The target is a sugar O-acyltransferase of the NeuD sialic acid O-acetyltransferase family, from Cyclobacterium xiamenense.

Target sequence: MIIAGAGGHALEVYDALLVTHPDSSLFFFDDVRENLLSLRNRPVLKSAAEIQANFRSEFAFVLGVGTPKIRYALHGFLSGLGGRYRGILGQHTVLSDRSQCQNCDIMHFAYIGSSVAIGTATLVNVGAQVHHEAIIGKFSEISPGAIILGRATIGNFSFVGSGAVVLPNVTIGDHVVVGAGSVVTRDIPDFCKVVGVPGRVVGKIDPIKNGDQ

The starting design is a 66-residue minibinder with three helices: MDEDAEEKAKDLSISELEILLSHMRRQRGAYDSGYDNGYSDEEKEEVRQFIARMIKLLERLLKERQ

The two are predicted to dock like this:
């Protein structure tokens, strides 16, 4: 199994996996820090070639990064090599039987209420709460201690910062960044950055920044 | 003045009201202790007033449901 990434979140994921699978054959993947070849006495694979040298045709992987764009890029890269993404289920979680949390990461102490739907590869981080009938898209992050109240909607590729609160029935669009500690009281369009109490749009995450029109 | 927040808070369960109230009280404590978030003194005062109004609203809603 490959843990995609080798930073702080990858260490949290490593520890979580060892609780449930103490004898797991684990590798890290990190193609950024060339000198990092070992982590927790496990190999750090640096390339597609190294992955293919260690795995015949198929392998499982988990995401050891939090940032939505990086989660998406690593998921696509490893899936393209024959990898199968597996969601993480942490300890001391509360999960309603009526919730659809397929193929997502739910870290320790998270709360997932009744009739919640969470898209693929979304991260619900340590102690985050997602209340009844909330809908969260794919490749999003609900950061540690963030609270998504009832019937709120979070889009795809969105980031809700640590300790932020989204009030009930609020719709947050795709590619939104909610700053840590923000209290979001109204709907937020796609591609916005929101900070404050109450939350205010302070900028846009605009494709034009990347040369697109 | 925060009509969107008040309308949305009315849909909360008792336990959700208690969670939000606890969260707002922690934010009040942070702002009272000089939390540096880059805001001006005027912006910080606006936030303190919003937090105070939210706390009063949540306390009232909890009392009404008891």
């Amino acid at each position: 199994m490959i843990i995609a990434g080798a930073g702080g979140h990858a260490l949290e994921v490593y520890d979580a996996l060892l609780v449930t699978h103490p004898d797991s054959s684990l590798f890290f993947f990190d193609d950024v820090r060339e000198n990092l070849l070992s982590l927790r006495n496990r190999p750090v694979l640096k390339s597609a070639a190294e992955i293919q040298a260690n795995f015949r045709s198929e392998f499982a992987f988990v995401l050891g990064v939090g940032t939505p764009k990086i989660r998406y890029a690593l998921h696509g890269f490893l899936s393209g090599l024959g990898g199968r993404y597996r969601g993480i289920l942490g300890q001391h979680t509360v999960l309603s039987d009526r919730s659809q949390c397929q193929n997502c990461d739910i870290m320790h102490f998270a709360y997932i209420g009744s009739s919640v739907a969470i898209g693929t590869a979304t991260l619900v981080n340590v102690g985050a709460q997602v209340h009844h009938e909330a809908i969260i898209g794919k490749f999003s992050e609900i950061s540690p201690g963030a609270i998504i109240l009832g019937r709120a909607t979070i889009g795809n590729f969105s980031f809700v910062g640590s300790g932020a609160v989204v009030l009930p029935n609020v719709t947050i669009g795709d590619h939104v960044v909610v700053g840590a500690g923000s209290v979001v009281t109204r709907d937020i369009p796609d591609f916005c950055k929101v900070v404050g109490v109450p939350g205010r749009v302070v900028g846009k995450i605009d494709p034009i920044k990347n040369g697109d029109q | 003045m925060d009509e969107d927040a008040e309308e949305k808070a009315k849909d909360l369960s008792i336990s959700e009201l208690e969670i939000l109230l606890s969260h707002m009280r922690r934010q009040r404590g942070a702002y009272d202790s000089g939390y540096d978030n880059g805001y001006s003194d005027e912006e910080k005062e606006e936030v303190r007033q919003f937090i105070a109004r939210m706390i009063k609203l949540l306390e009232r809603l909890l009392k009404e449901r008891q």

The site is made mostly of loops, which expose both hydrophobic side chains and backbone groups available for hydrogen bonding. Binder helix 1 lies against target L167, P168, N169, V170 and T185. Helix 2 runs from target H131 and H132, past I147, L149 and V165, to the backbone of G163 and G181. Helix 3 rests on target V197 and P198. Every structure and binding effect described here is a computational prediction, not a measurement. Each round applies substitutions to the current lead, the best design up to that point.

## Round 1: K8L/V47E

Binder K8, in helix 1, lies against target L167, P168, V170 and T185, while binder V47, in helix 3, touches target V197. The double variant is predicted to bind more weakly, so the starting design remains the current lead.

No reliable bound arrangement emerges. Leucine may lack the reach and polar tip of lysine, and glutamate would put a charge against a hydrophobic residue, but either substitution could be responsible.

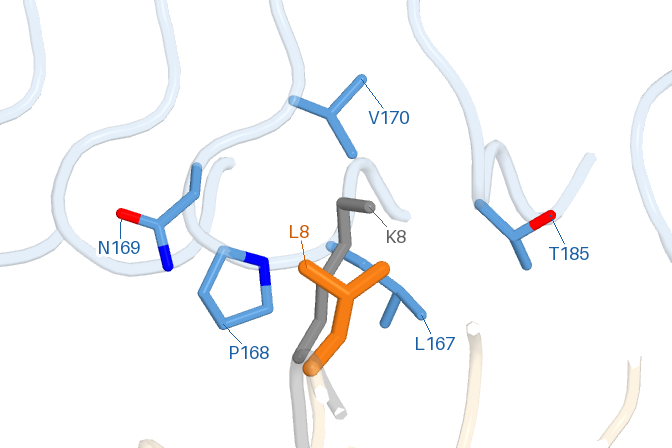
K8L beside target L167, P168, N169, V170 and T185, with the old side chain gray, the new one orange and target residues blue. Here and below, any dashes link polar atoms that lie close in one sampled model; a bond that most other predictions lack is treated as absent in the text.

## Round 2: D11F/E16S

Binder D11 hydrogen-bonds to target N169. Binder E16, in helix 2, rests against target H131 and L149 and hydrogen-bonds to H132 and the G150 backbone. The predicted effect is negative, and both substitutions are dropped.

The variant cannot be placed on the target with confidence. Phenylalanine cannot replace the aspartate's hydrogen bond, and serine is probably too short to reach the glutamate's partners. Their separate costs are unknown.

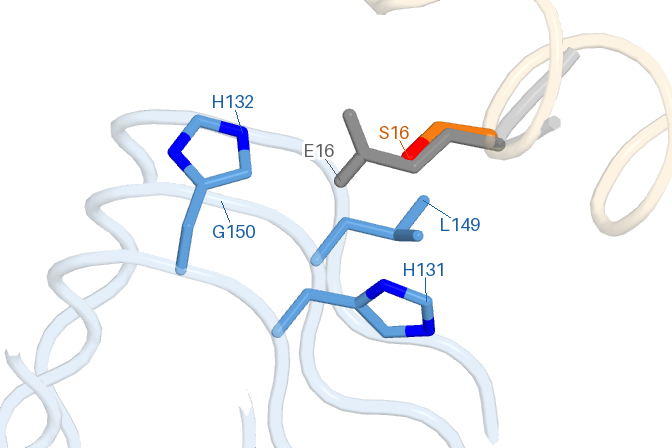
E16S with target H131, H132, L149 and G150.

## Round 3: V47M

Binder V47, which touches target V197, now changes alone. The variant is predicted to bind more tightly and becomes the current lead.

M47 contacts the same target valine and gains no new partner. A longer, flexible hydrophobic side chain may simply fit that surface more closely.

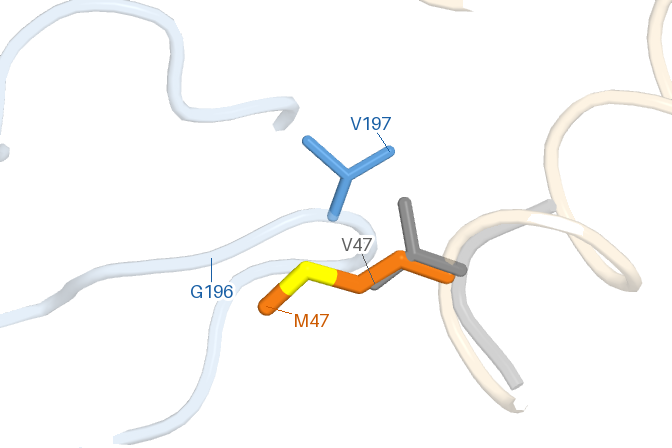
V47M near target G196 and V197.

## Round 4: D36P

Binder D36 sits in the loop between helices 2 and 3, without a lasting target contact. Predicted binding is essentially unchanged, and the current lead keeps D36.

Proline makes no lasting contact either. Any stiffening of the loop seems to matter little to the interface.

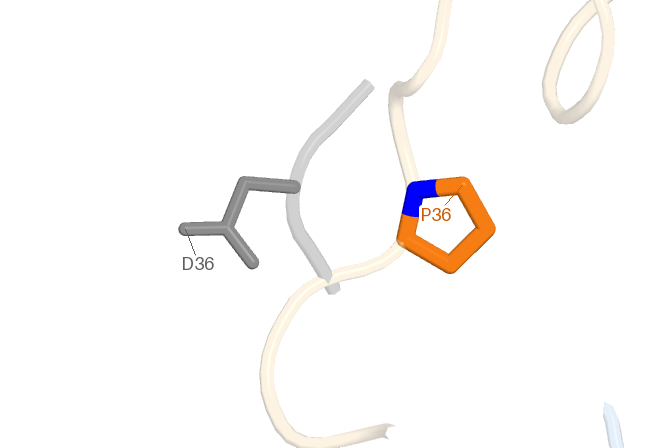
D36P, with the old binder laid onto the new pose and no target residue near enough to draw.

## Round 5: E16Q/Y39D

Binder E16 hydrogen-bonds to target H132 and G150, and binder loop residue Y39 to the backbone of target G196. The pair is predicted to bind far more weakly and is discarded.

There is no dependable model of this complex. Glutamine keeps the size of glutamate but loses its charge, while aspartate is much shorter than tyrosine. Two separate polar attachments may therefore be disturbed at once.

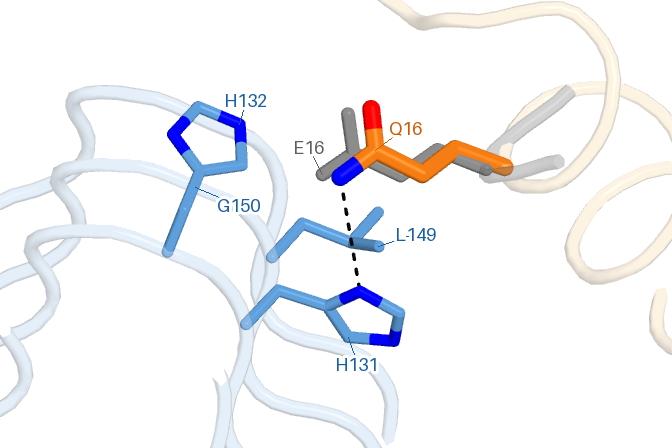
E16Q alongside target H131, H132, L149 and G150.

## Round 6: I51V

Binder I51, in helix 3, leans on target V197. The predicted effect is neutral, so isoleucine stays.

Valine, one carbon smaller, only grazes V197. This suggests that close contact from position 51 is dispensable, perhaps because binder M47 and F50 cover the same residue.

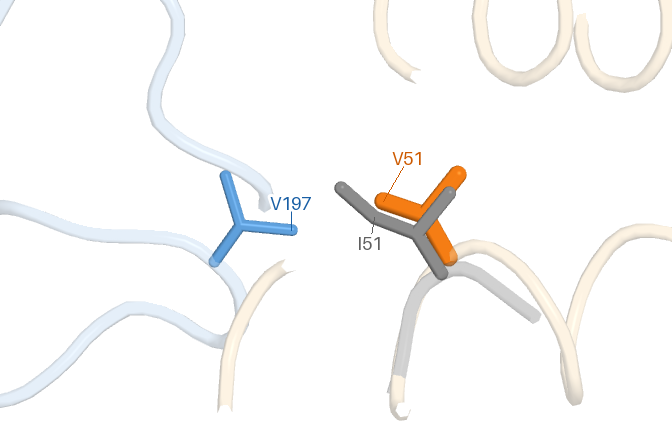
I51V next to target V197.

## Round 7: M24T

Binder M24, in helix 2, makes only glancing contact with target V183 and V197. The variant is predicted to bind more weakly and is not kept.

T24 has no persistent target contact, and three contacts vanish elsewhere: binder A5 with target T185, binder L12 with target L149, and binder E16 with target H131. A short, beta-branched residue may disturb the helix or its packing enough to shift the whole binder.

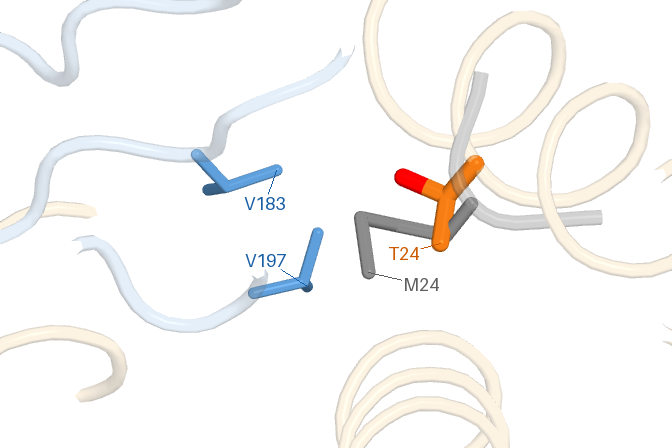
M24T with target V183 and V197.

## Round 8: K8M/I51W

In the current lead, K8 lies along target L167, P168 and V170 and hydrogen-bonds to the T185 backbone. Binder I51 touches target V197. The predicted effect is strongly negative, and neither substitution is retained.

The bound position becomes uncertain. Methionine cannot donate lysine's hydrogen bond, and tryptophan may crowd a position that tolerates the smaller valine. As in round 1, the cost of losing K8 is not isolated.

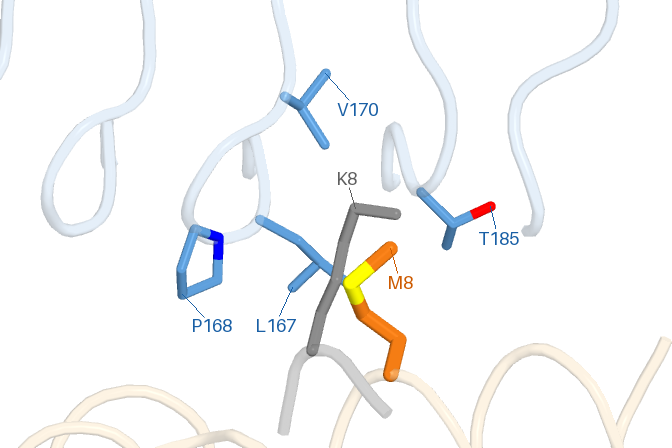
K8M among target L167, P168, V170 and T185.

## Round 9: I19W

Binder I19, in helix 2, sits against target I147. With tryptophan here, the design is predicted to bind far more weakly, so I19 stays.

No trustworthy complex is available to inspect. The indole ring is plausibly too bulky for the space between the helix and the target loops.

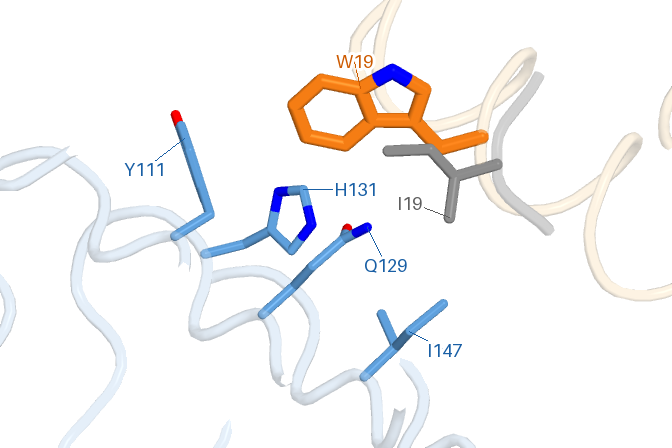
I19W near target Y111, Q129, H131 and I147.

## Round 10: E16H

Binder E16, the partner of target H131, H132, L149 and G150, is now replaced on its own. The predicted effect is large and negative, leaving the current lead in place.

The variant has no well-defined placement on the target. A mostly neutral ring probably cannot reproduce the way a carboxylate accepts hydrogen bonds from both H132 and the G150 backbone. A need for that carboxylate would also fit the serine and glutamine variants.

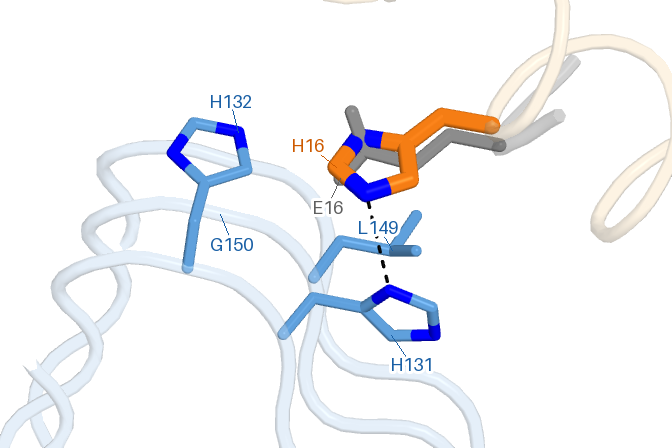
E16H facing target H131, H132, L149 and G150.

## Round 11: A5R

Binder A5, early in helix 1, touches target T185. The arginine variant is predicted to bind much more weakly and is set aside.

Its contacts cannot be assigned reliably. Alanine likely lets the helix approach the target closely, leaving little room for a long, charged side chain.

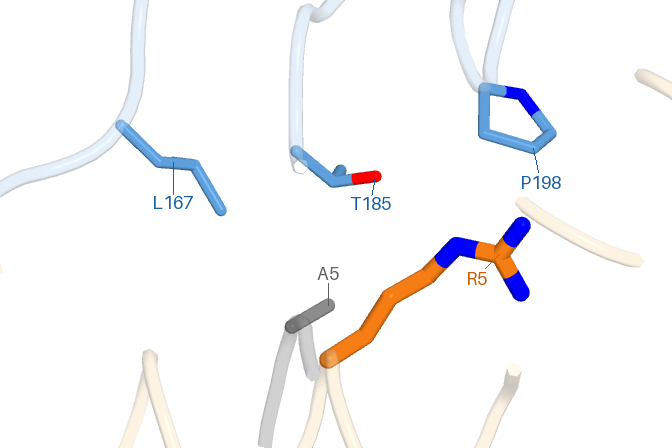
A5R beside target L167, T185 and P198.

## Round 12: E6K

Binder E6, also in helix 1, has no consistent contact with the target. Reversing its charge has a positive predicted effect, and E6K joins the current lead.

K6 does not engage the target either, but binder D4 now touches target T185, and binder K8 adds target N169. The benefit appears indirect, perhaps from a changed charge balance that settles helix 1 against the site.

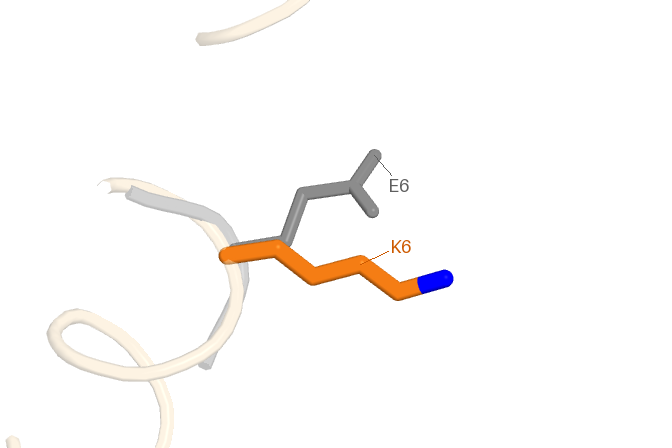
E6K, with no target residue close enough to show.

## Round 13: S15F

Binder S15, near the start of helix 2, makes no stable target contact. The phenylalanine variant is predicted to bind more tightly and is carried forward.

F15 lies against target Y111 and H131, while binder L20 trades target L167 for L149 and V165. The ring probably helps by extending the interface onto aromatic surface that serine cannot reach.

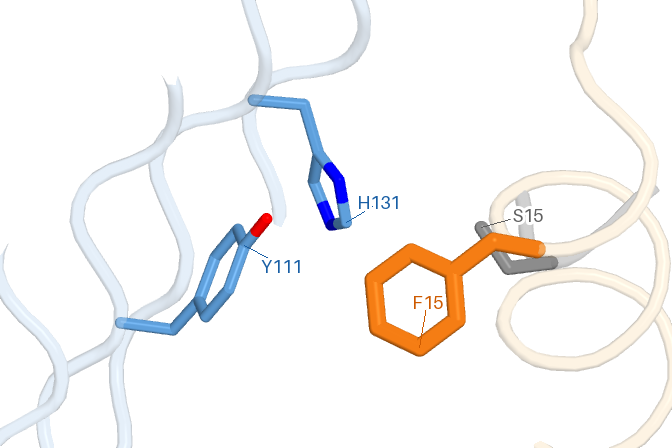
S15F with target Y111 and H131.

## Round 14: Q27K

Binder Q27, late in helix 2, hydrogen-bonds to the backbone of target G181. Predicted binding stays about the same, and the current lead retains glutamine.

Lysine preserves that bond and touches target V183, but binder M24 loses its own V183 contact. The gain and loss may cancel, with either long hydrogen-bond donor serving at position 27.

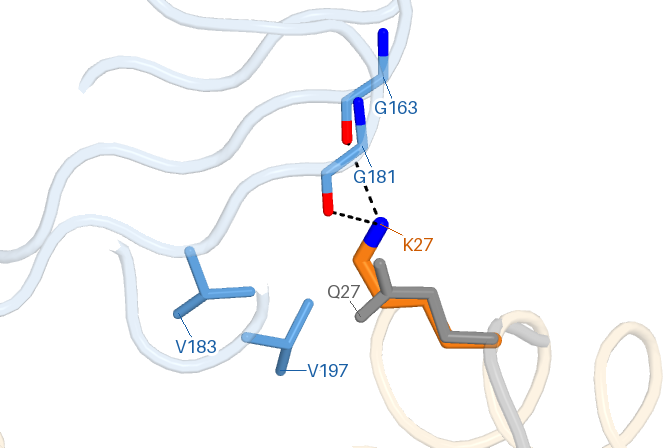
Q27K near target G163, G181, V183 and V197.

## Round 15: S22R/M47I

Binder S22, in helix 2, has no regular target partner, and binder M47 rests on target V197. Together the substitutions are predicted to tighten binding, and both enter the current lead.

R22 still has no regular partner, and I47 keeps the V197 contact. Elsewhere, binder I19 gains target Q129, and binder L20 loses target L149. A small repositioning of helix 2 is plausible, but neither substitution can be credited alone.

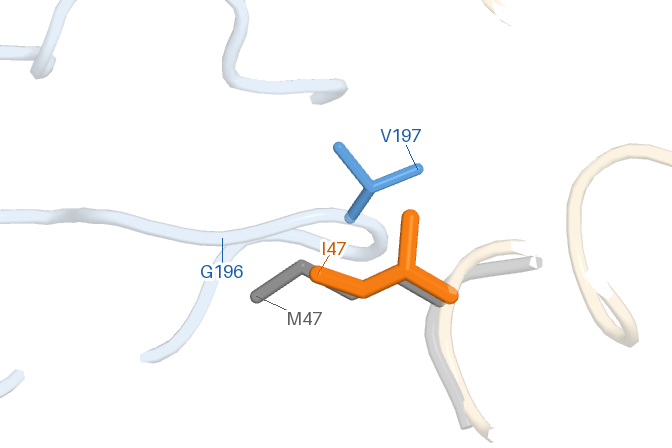
M47I beside target G196 and V197.

## Round 16: Y39F/I47M

Binder Y39 hydrogen-bonds to the target G196 backbone, and binder I47 contacts target V197. The predicted effect is negative, so both residues stay as they are.

F39 touches target V195 but lacks the hydroxyl for the hydrogen bond, while M47 still meets V197. Binder D11 loses target P168, and binder I19 loses target Q129. The missing bond may explain the decline, but so may the return to methionine, since the Q129 contact arrives and leaves with I47.

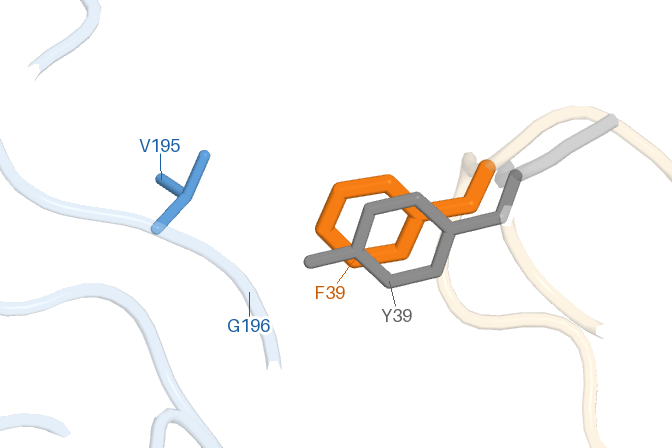
Y39F next to target V195 and G196.

## The final design

The best design is the lead from round 15, which differs from the start by E6K/S15F/S22R/V47I. It is predicted to bind far more tightly than the starting design, and its interface is modelled with confidence.

Final sequence: MDEDAKEKAKDLSIFELEILLRHMRRQRGAYDSGYDNGYSDEEKEEIRQFIARMIKLLERLLKERQ

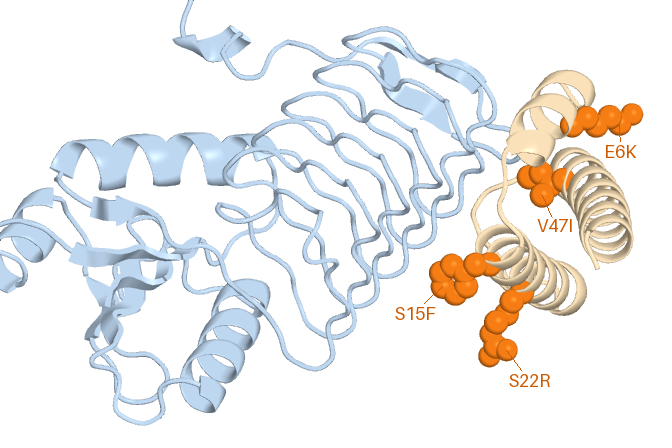
The whole final complex, with the target pale blue, the binder pale orange and side chains that differ from the start shown as orange spheres.

## What this target wants

On helix 2, the predictions favor glutamate at binder position 16, bridging target H132 and the G150 backbone; every variant lacking it fares worse. They also favor an aromatic ring at 15 against target Y111 and H131, isoleucine over tryptophan at 19, and methionine over threonine at 24. Position 27 accepts glutamine or lysine as a donor to target G181. Binder H23 bonds to the target G163 backbone, and binder L12, L20 and F50 supply hydrophobic contacts, although these four are untested.

On helix 1, the favored pattern is a small residue at 5 and lysine rather than glutamate at 6. Binder K8 and D11 hydrogen-bond to target T185 and N169 and appear worth keeping, on evidence from paired substitutions only. In the final model, binder D4 adds a salt bridge to target R186.

Around target G196 and V197, the predictions favor tyrosine at binder 39 and isoleucine or methionine at 47, with isoleucine's apparent edge resting on paired substitutions. Overall, they argue against removing polar attachments or adding bulk where the binder already sits close, at 5, 19 and possibly 51.